Researcher: The target is a bacterial pyridoxamine 5'-phosphate oxidase putative domain-containing protein.

Target sequence: MADLHEIAPSFVEMAHQIVWCTVSTVDSSDRPRSRVLHPLWEWQDGELTGWILTGATPAKRAHLARSPHVACNYWTPSHDTCLAECHAEWVADLDTKTRIWNLFREAPEPLGYDPGGIGVPGWTGPDAPTVALLRLRPWRLRVLPGENLAKGVPVTSWRA

Starting minibinder: NSSADFSIEAAVDEDDGELYLDVLYRSDVPSRSTGGPVEFFIRALVDPEDLEFAREMRKVFVKRLRKIAEKDPDPDVIRSAVLMFILAVLN

Predicted starting complex, target first:
Amino acid sequence: MADLHEIAPSFVEMAHQIVWCTVSTVDSSDRPRSRVLHPLWEWQDGELTGWILTGATPAKRAHLARSPHVACNYWTPSHDTCLAECHAEWVADLDTKTRIWNLFREAPEPLGYDPGGIGVPGWTGPDAPTVALLRLRPWRLRVLPGENLAKGVPVTSWRA
Amino acid sequence: NSSADFSIEAAVDEDDGELYLDVLYRSDVPSRSTGGPVEFFIRALVDPEDLEFAREMRKVFVKRLRKIAEKDPDPDVIRSAVLMFILAVLN
């Protein structure tokens, strides 16, 4: 099992190349529910944090209020896969929302985009009431480059 | 200004019992990328718990789409705006 500082750069690199992520939540009946979302990951000061700008829809709010756990799974046709299992929380702090809004704007394409420029209704700035921010704090990571499957290279993994 | 028409409806489909947000867009402006067609249909599955949220957001989204279409009625531009709304907000 790798240390966090060993796996986090590889996880971020792969996740940012794949970009679109299946994010799973648990509903009130303990069923997994999933959708595709667009996380951005920060590796800073020995801490890995995931960020999602999204709508705080009633379903997502209810799921995370009951169970603040998400699984983030990335896959691409080259069979690169990586996984982050996380604690998730909504972030209302405007200074943080503004920082992350700008982080998405400043990131290179295809990861980055201008959240105010993509046509999403009411997304005029980080203070808009329909702009919600999730913070993801991983407790488990896995990185598996597709080429390593054919070579028998061990899976890289970490757990808090 | 070219004529553009669209409808956005949120309803339960009687055949499968699922809740959808359906976007139909029609314009007499040809797509710059393909030269046609002048219409598209997009269907997004909506969690039942999100029905009223989707209906409220639909009202705001219709206003935004009208503004975008006034500046550039290209169906490809409008289609991208619809897809980003679904992916960013409703998912």

All structures and changes in binding here are computed, not measured. What does F53→Y do in the binder?

Modeller: It is predicted to be helpful, and this variant becomes the reference, the design to beat. Both rings, in the binder's first helix, rest against target T57 and P58. Elsewhere, binder M84 gains contact with target Y113, while binder M57 leaves target T130. The added hydroxyl shows no hydrogen bond, so its advantage is unclear.

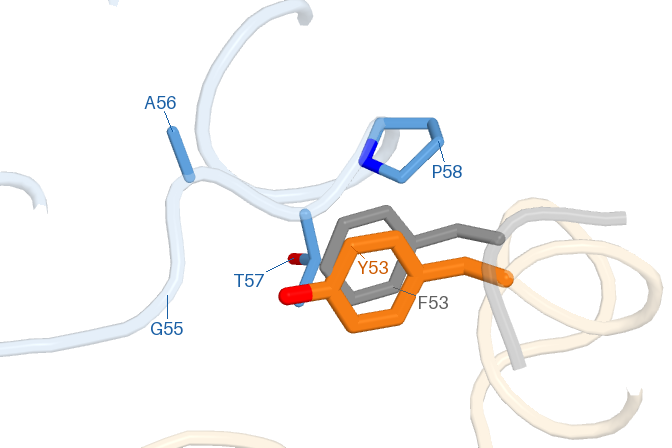
F53→Y, with the old side chain gray, the new one orange, and target G55, A56, T57 and P58 blue. These views use one predicted model apiece and draw its polar contacts as dashes; the text goes by what most predictions agree on, which may be fewer bonds.

Researcher: What about D50→L, in the loop before that helix?

Modeller: The calculation strongly disfavors it. Aspartate lies against target A59 and hydrogen-bonds to its backbone, whereas the leucine variant has no reliable placement. Leucine's side chain cannot accept a hydrogen bond, which may explain the loss.

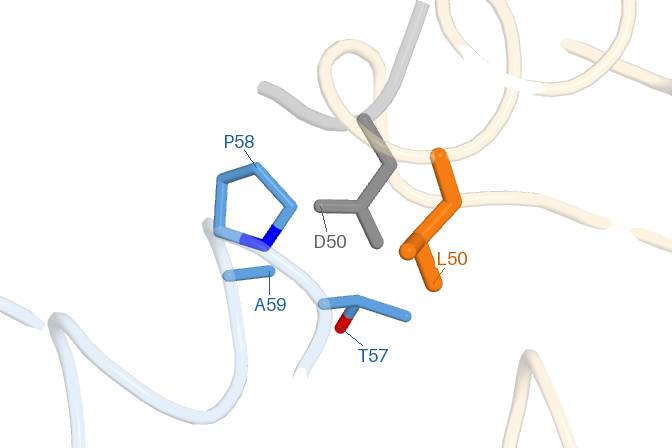
D50→L laid onto the earlier design's pose, beside target T57, P58 and A59.

Researcher: And E49→W/D50→V, in the same loop?

Modeller: That pair scores far below the reference. E49 forms a salt bridge with target R33, and both original residues touch target A59. With hydrophobic replacements, the binding geometry is uncertain. Losing the polar interactions probably matters, but this trial cannot apportion the blame.

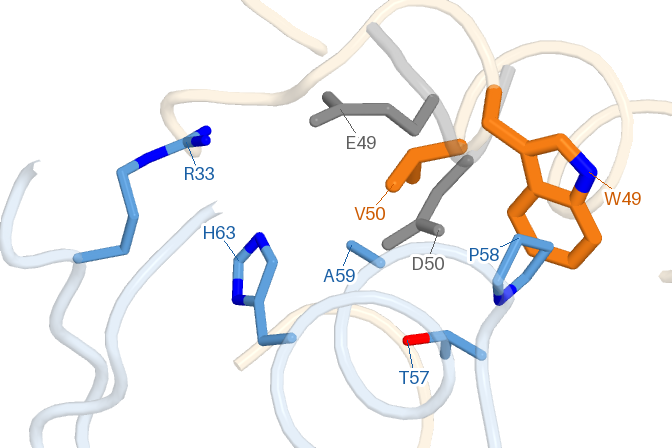
E49→W/D50→V overlaid on the earlier pose, with target R33, T57, A59 and H63.

Researcher: How does F85→L fare in the second helix?

Modeller: It is computed to be unfavorable. Phenylalanine sits against target P121, and the leucine variant cannot be placed with confidence. Aromatic faces pair well with proline rings, and a smaller, branched side chain may cover this one less well.

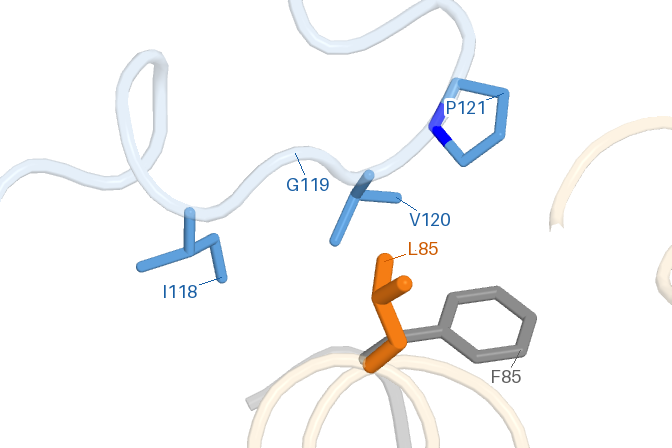
F85→L beside target I118, G119, V120 and P121.

Researcher: What happens with I68→W in the first helix?

Modeller: It is predicted to be harmless but no better, so it is not kept. Isoleucine touches target G119; tryptophan also reaches target I118, and binder M84 picks up target W20. More contact need not mean stronger predicted binding.

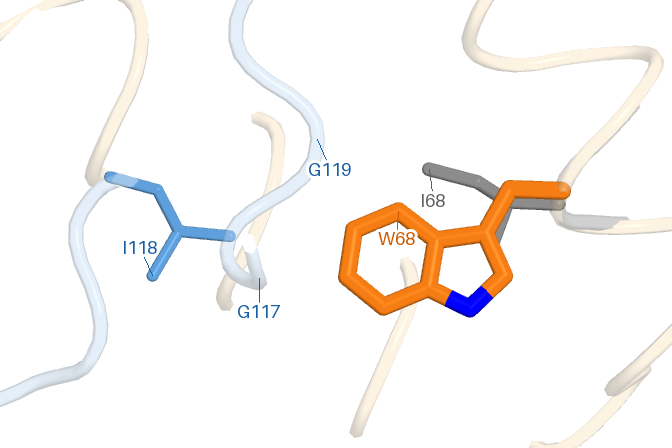
I68→W near target G117, I118 and G119.

Researcher: And M84→I in the second helix?

Modeller: This substitution is predicted to destabilize the complex. Methionine nestles against target Y113 and I118, while isoleucine leaves the binder's position unresolved. A flexible, unbranched chain plausibly fits this hydrophobic patch better than one branched near the backbone.

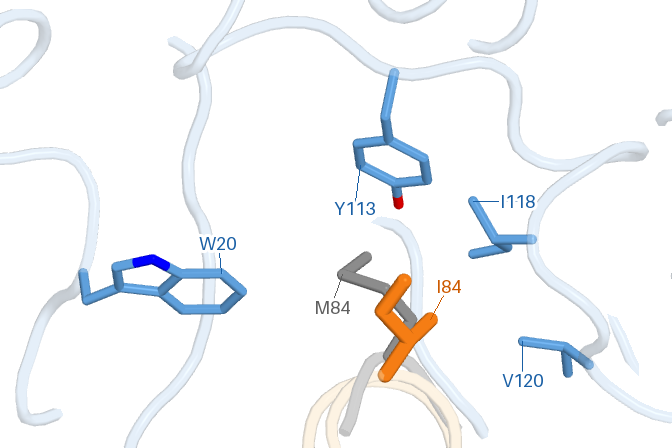
M84→I with target W20, Y113, I118 and V120.

Researcher: What does D13→V/E49→K give?

Modeller: It scores above the reference and replaces it. Position 13, on the first strand, has no lasting target contact before or after. At loop position 49, lysine gives up the salt bridge to target R33, keeps target A59 and adds target A62. That salt bridge thus seems dispensable. The new contact or valine's preference for strands could help, but neither substitution is isolated.

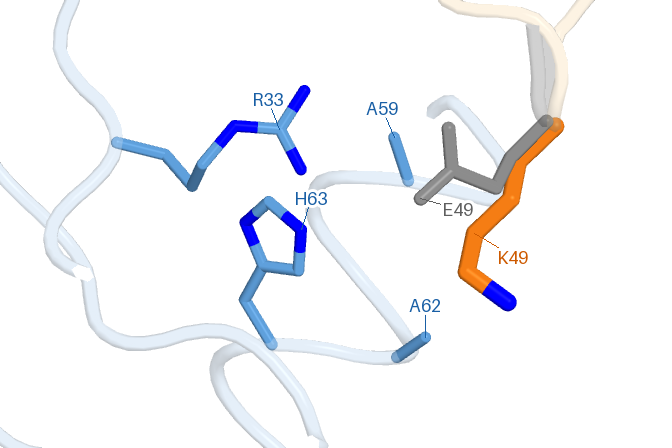
E49→K with target R33, A59, A62 and H63.

Researcher: How about D50→S on that design?

Modeller: It is computed to be very unfavorable. Aspartate here hydrogen-bonds to target T57 and the backbone of target A59; with serine, no dependable arrangement emerges. Serine is polar but shorter and uncharged, so polarity alone appears insufficient.

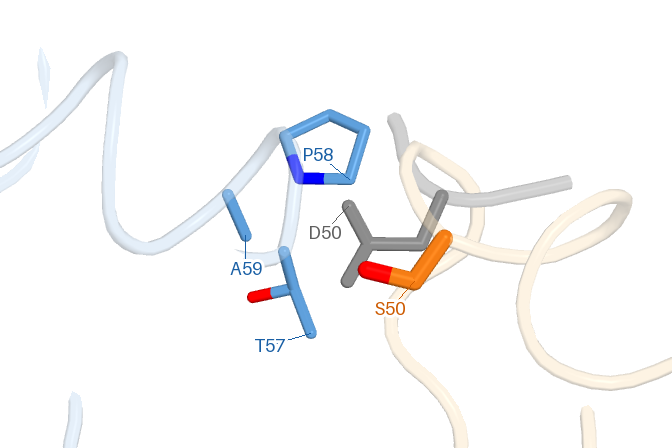
D50→S beside target T57, P58 and A59.

Researcher: And D50→G/N91→S, which also changes the binder's C-terminal residue?

Modeller: Together they are strongly disfavored by the calculation. N91 leans on target R35 and hydrogen-bonds to the backbone of target V36, while its own backbone bonds to target R35 and K60. Serine shortens that side chain, glycine removes the carboxylate at 50, and the variant has no trustworthy placement. Either substitution could be responsible.

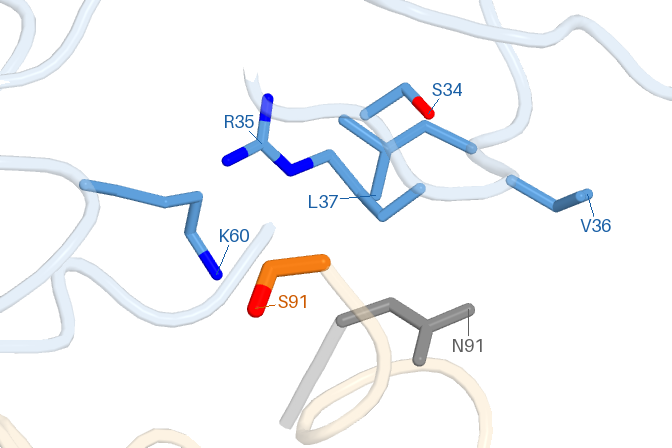
N91→S superimposed on the earlier pose, with target R35, V36, L37 and K60.

Researcher: What does N91→Y do alone?

Modeller: It is predicted to be very harmful. Tyrosine still touches target R35 and keeps the backbone bond to target K60, but the hydrogen bonds to target V36 and R35 disappear. The bulky ring probably cannot reproduce the small amide's geometry.

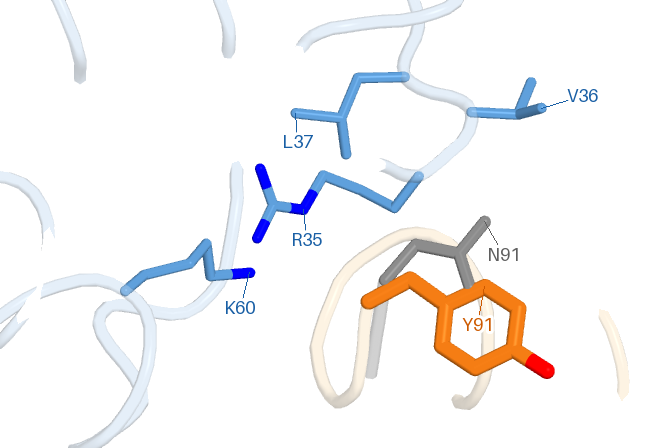
N91→Y beside target R35, V36, L37 and K60.

Researcher: What about D50→W?

Modeller: It scores far below the reference. Aspartate's hydrogen bonds to target T57 and A59 give way to an uncertain binding mode. As with leucine and serine, the likely problem is the missing compact carboxylate, here perhaps compounded by bulk.

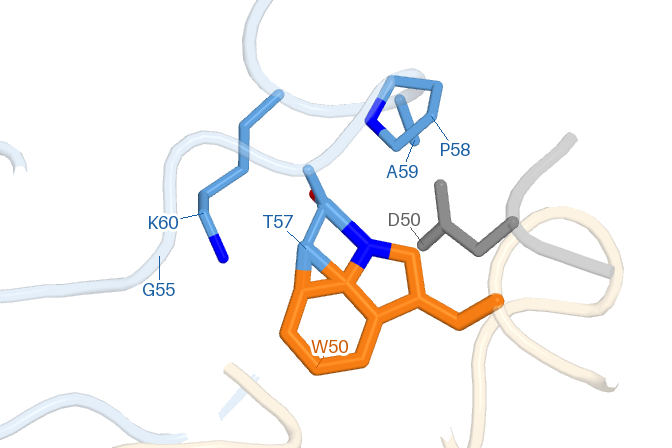
D50→W with target G55, T57, P58, A59 and K60.

Researcher: And N91→Q?

Modeller: The calculation disfavors it, though less than tyrosine. Glutamine retains contact with target R35 and the hydrogen bonds to target V36 and K60, but its backbone no longer bonds to R35. The extra methylene may shift the end of the chain.

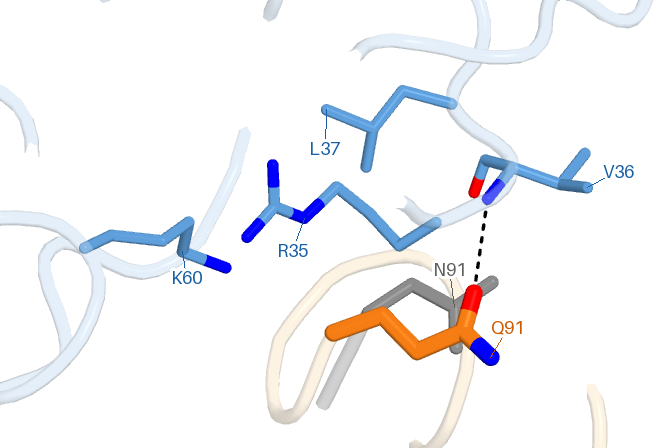
N91→Q near target R35, V36, L37 and K60.

Researcher: How does Y53→S fare in the first helix?

Modeller: It is predicted to destabilize the complex greatly. Tyrosine covers target T57 and P58, and the serine variant finds no convincing fit. Since phenylalanine also makes those contacts, the ring seems to matter more than simply having a hydroxyl.

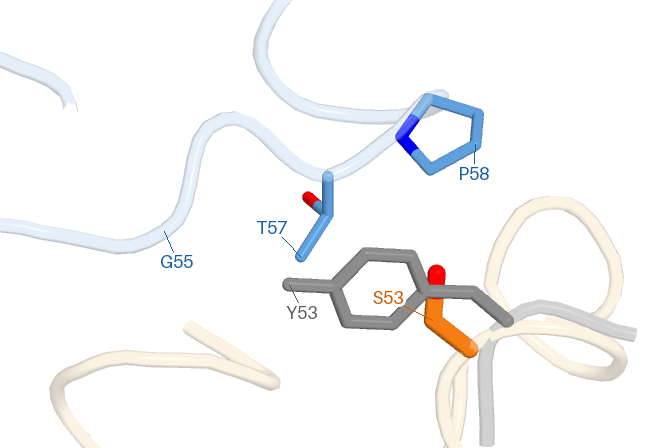
Y53→S beside target G55, T57 and P58.

Researcher: What happens with N91→H?

Modeller: Histidine is computed to be unfavorable. It preserves asparagine's interactions with target R35, V36 and K60, hydrogen bonds included, so the contacts do not explain the drop.

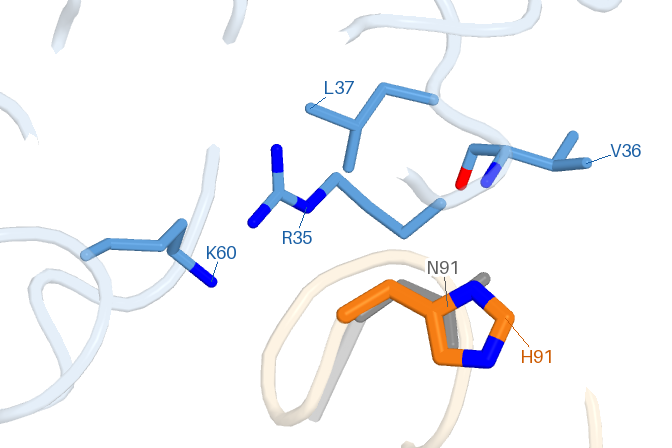
N91→H with target R35, V36, L37 and K60.

Researcher: And I68→L/F85→R, one in each helix?

Modeller: The pair is predicted to be very harmful. I68 only grazes target G119, while F85 lies on target P121; the variant's placement is unreliable. A charge in that nonpolar contact is a plausible cause, consistent with F85→L, but the effects are not separated.

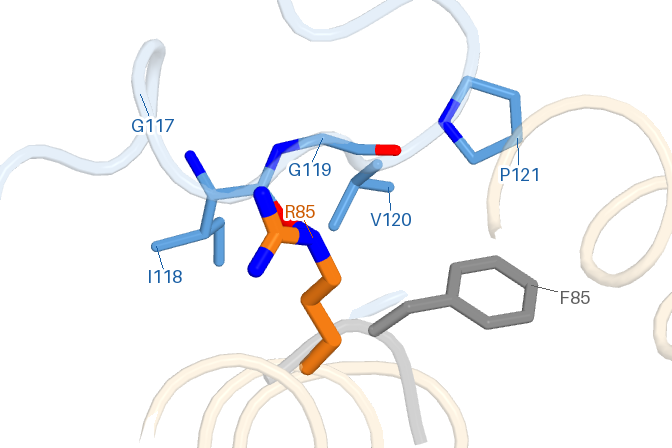
F85→R beside target residues G117 through P121.

Researcher: What does R64→G do in the first helix?

Modeller: It is favored by the calculation and joins the reference. Arginine rests on target G119, whereas glycine just brushes target P121 and G122. Binder L65 and I68 now meet P121, binder V60 leaves it, and binder M57 moves from it to target T130. Binder D50 loses its hydrogen bond to target T57. Glycine usually costs helix stability, but removing the long side chain may let this target loop settle against the helix.

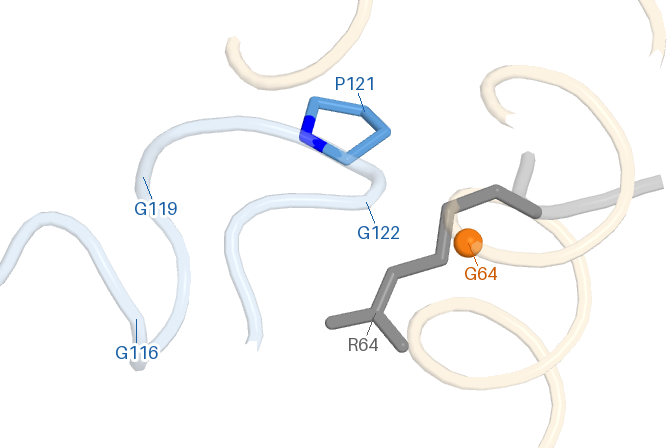
R64→G with target G116, G119, P121 and G122.

Researcher: And F61→L, in the same helix?

Modeller: It is predicted to stabilize the complex and is carried forward. Both side chains touch target P121, and binder D50 ceases to lie against target T57. Leucine may fit more easily beside the proline, but the contacts offer no clear explanation.

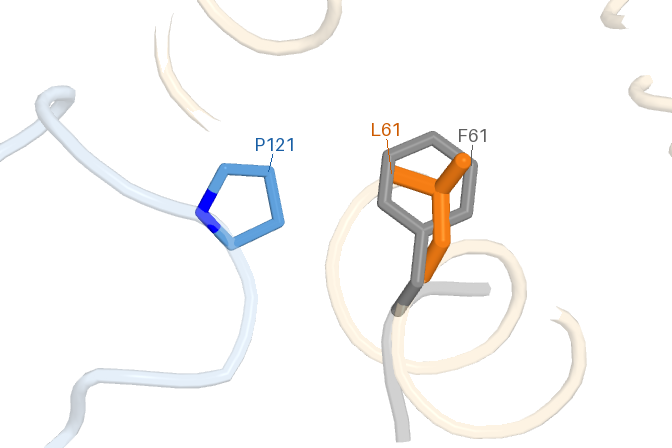
F61→L beside target P121.

Researcher: Which design is best overall?

Modeller: The one carrying D13→V/E49→K/F53→Y/F61→L/R64→G. It scores far above the start, and its interface is predicted with confidence.

Its sequence: NSSADFSIEAAVVEDDGELYLDVLYRSDVPSRSTGGPVEFFIRALVDPKDLEYAREMRKVLVKGLRKIAEKDPDPDVIRSAVLMFILAVLN

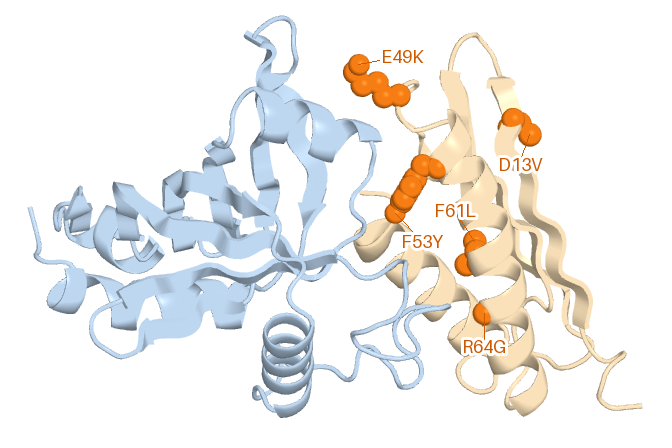
The whole final complex, with the target pale blue, the binder pale orange, and side chains that differ from the start as orange spheres.

Researcher: What does this target want from a binder?

Modeller: The predictions favor short polar side chains that hydrogen-bond to the target's backbone: binder D50 to target A59, and binder N91 to target V36. They also favor an aromatic ring at binder position 53, preferably tyrosine, over target T57 and P58. Nearby, binder D47 forms a salt bridge with target R33, though no trial tests its importance.

Around target P121, the preference is for a nonpolar surface made of binder L61, L65, I68, A81 and F85, with glycine at 64 apparently leaving room. The preferred shape depends on position: phenylalanine beats leucine at 85, while leucine beats phenylalanine at 61 once G64 is present. Methionine is favored over isoleucine at 84, where it finally meets target W20, Y113 and V120. Binder L87, A88 and V89, never varied, extend that surface to target V36 and W123, with the A88 backbone bonding to target T54 and G55.

The predictions argue against replacing binder D50 or N91, even with other polar residues, and against removing the rings at 53 and 85. Added bulk at 68 brings no computed benefit.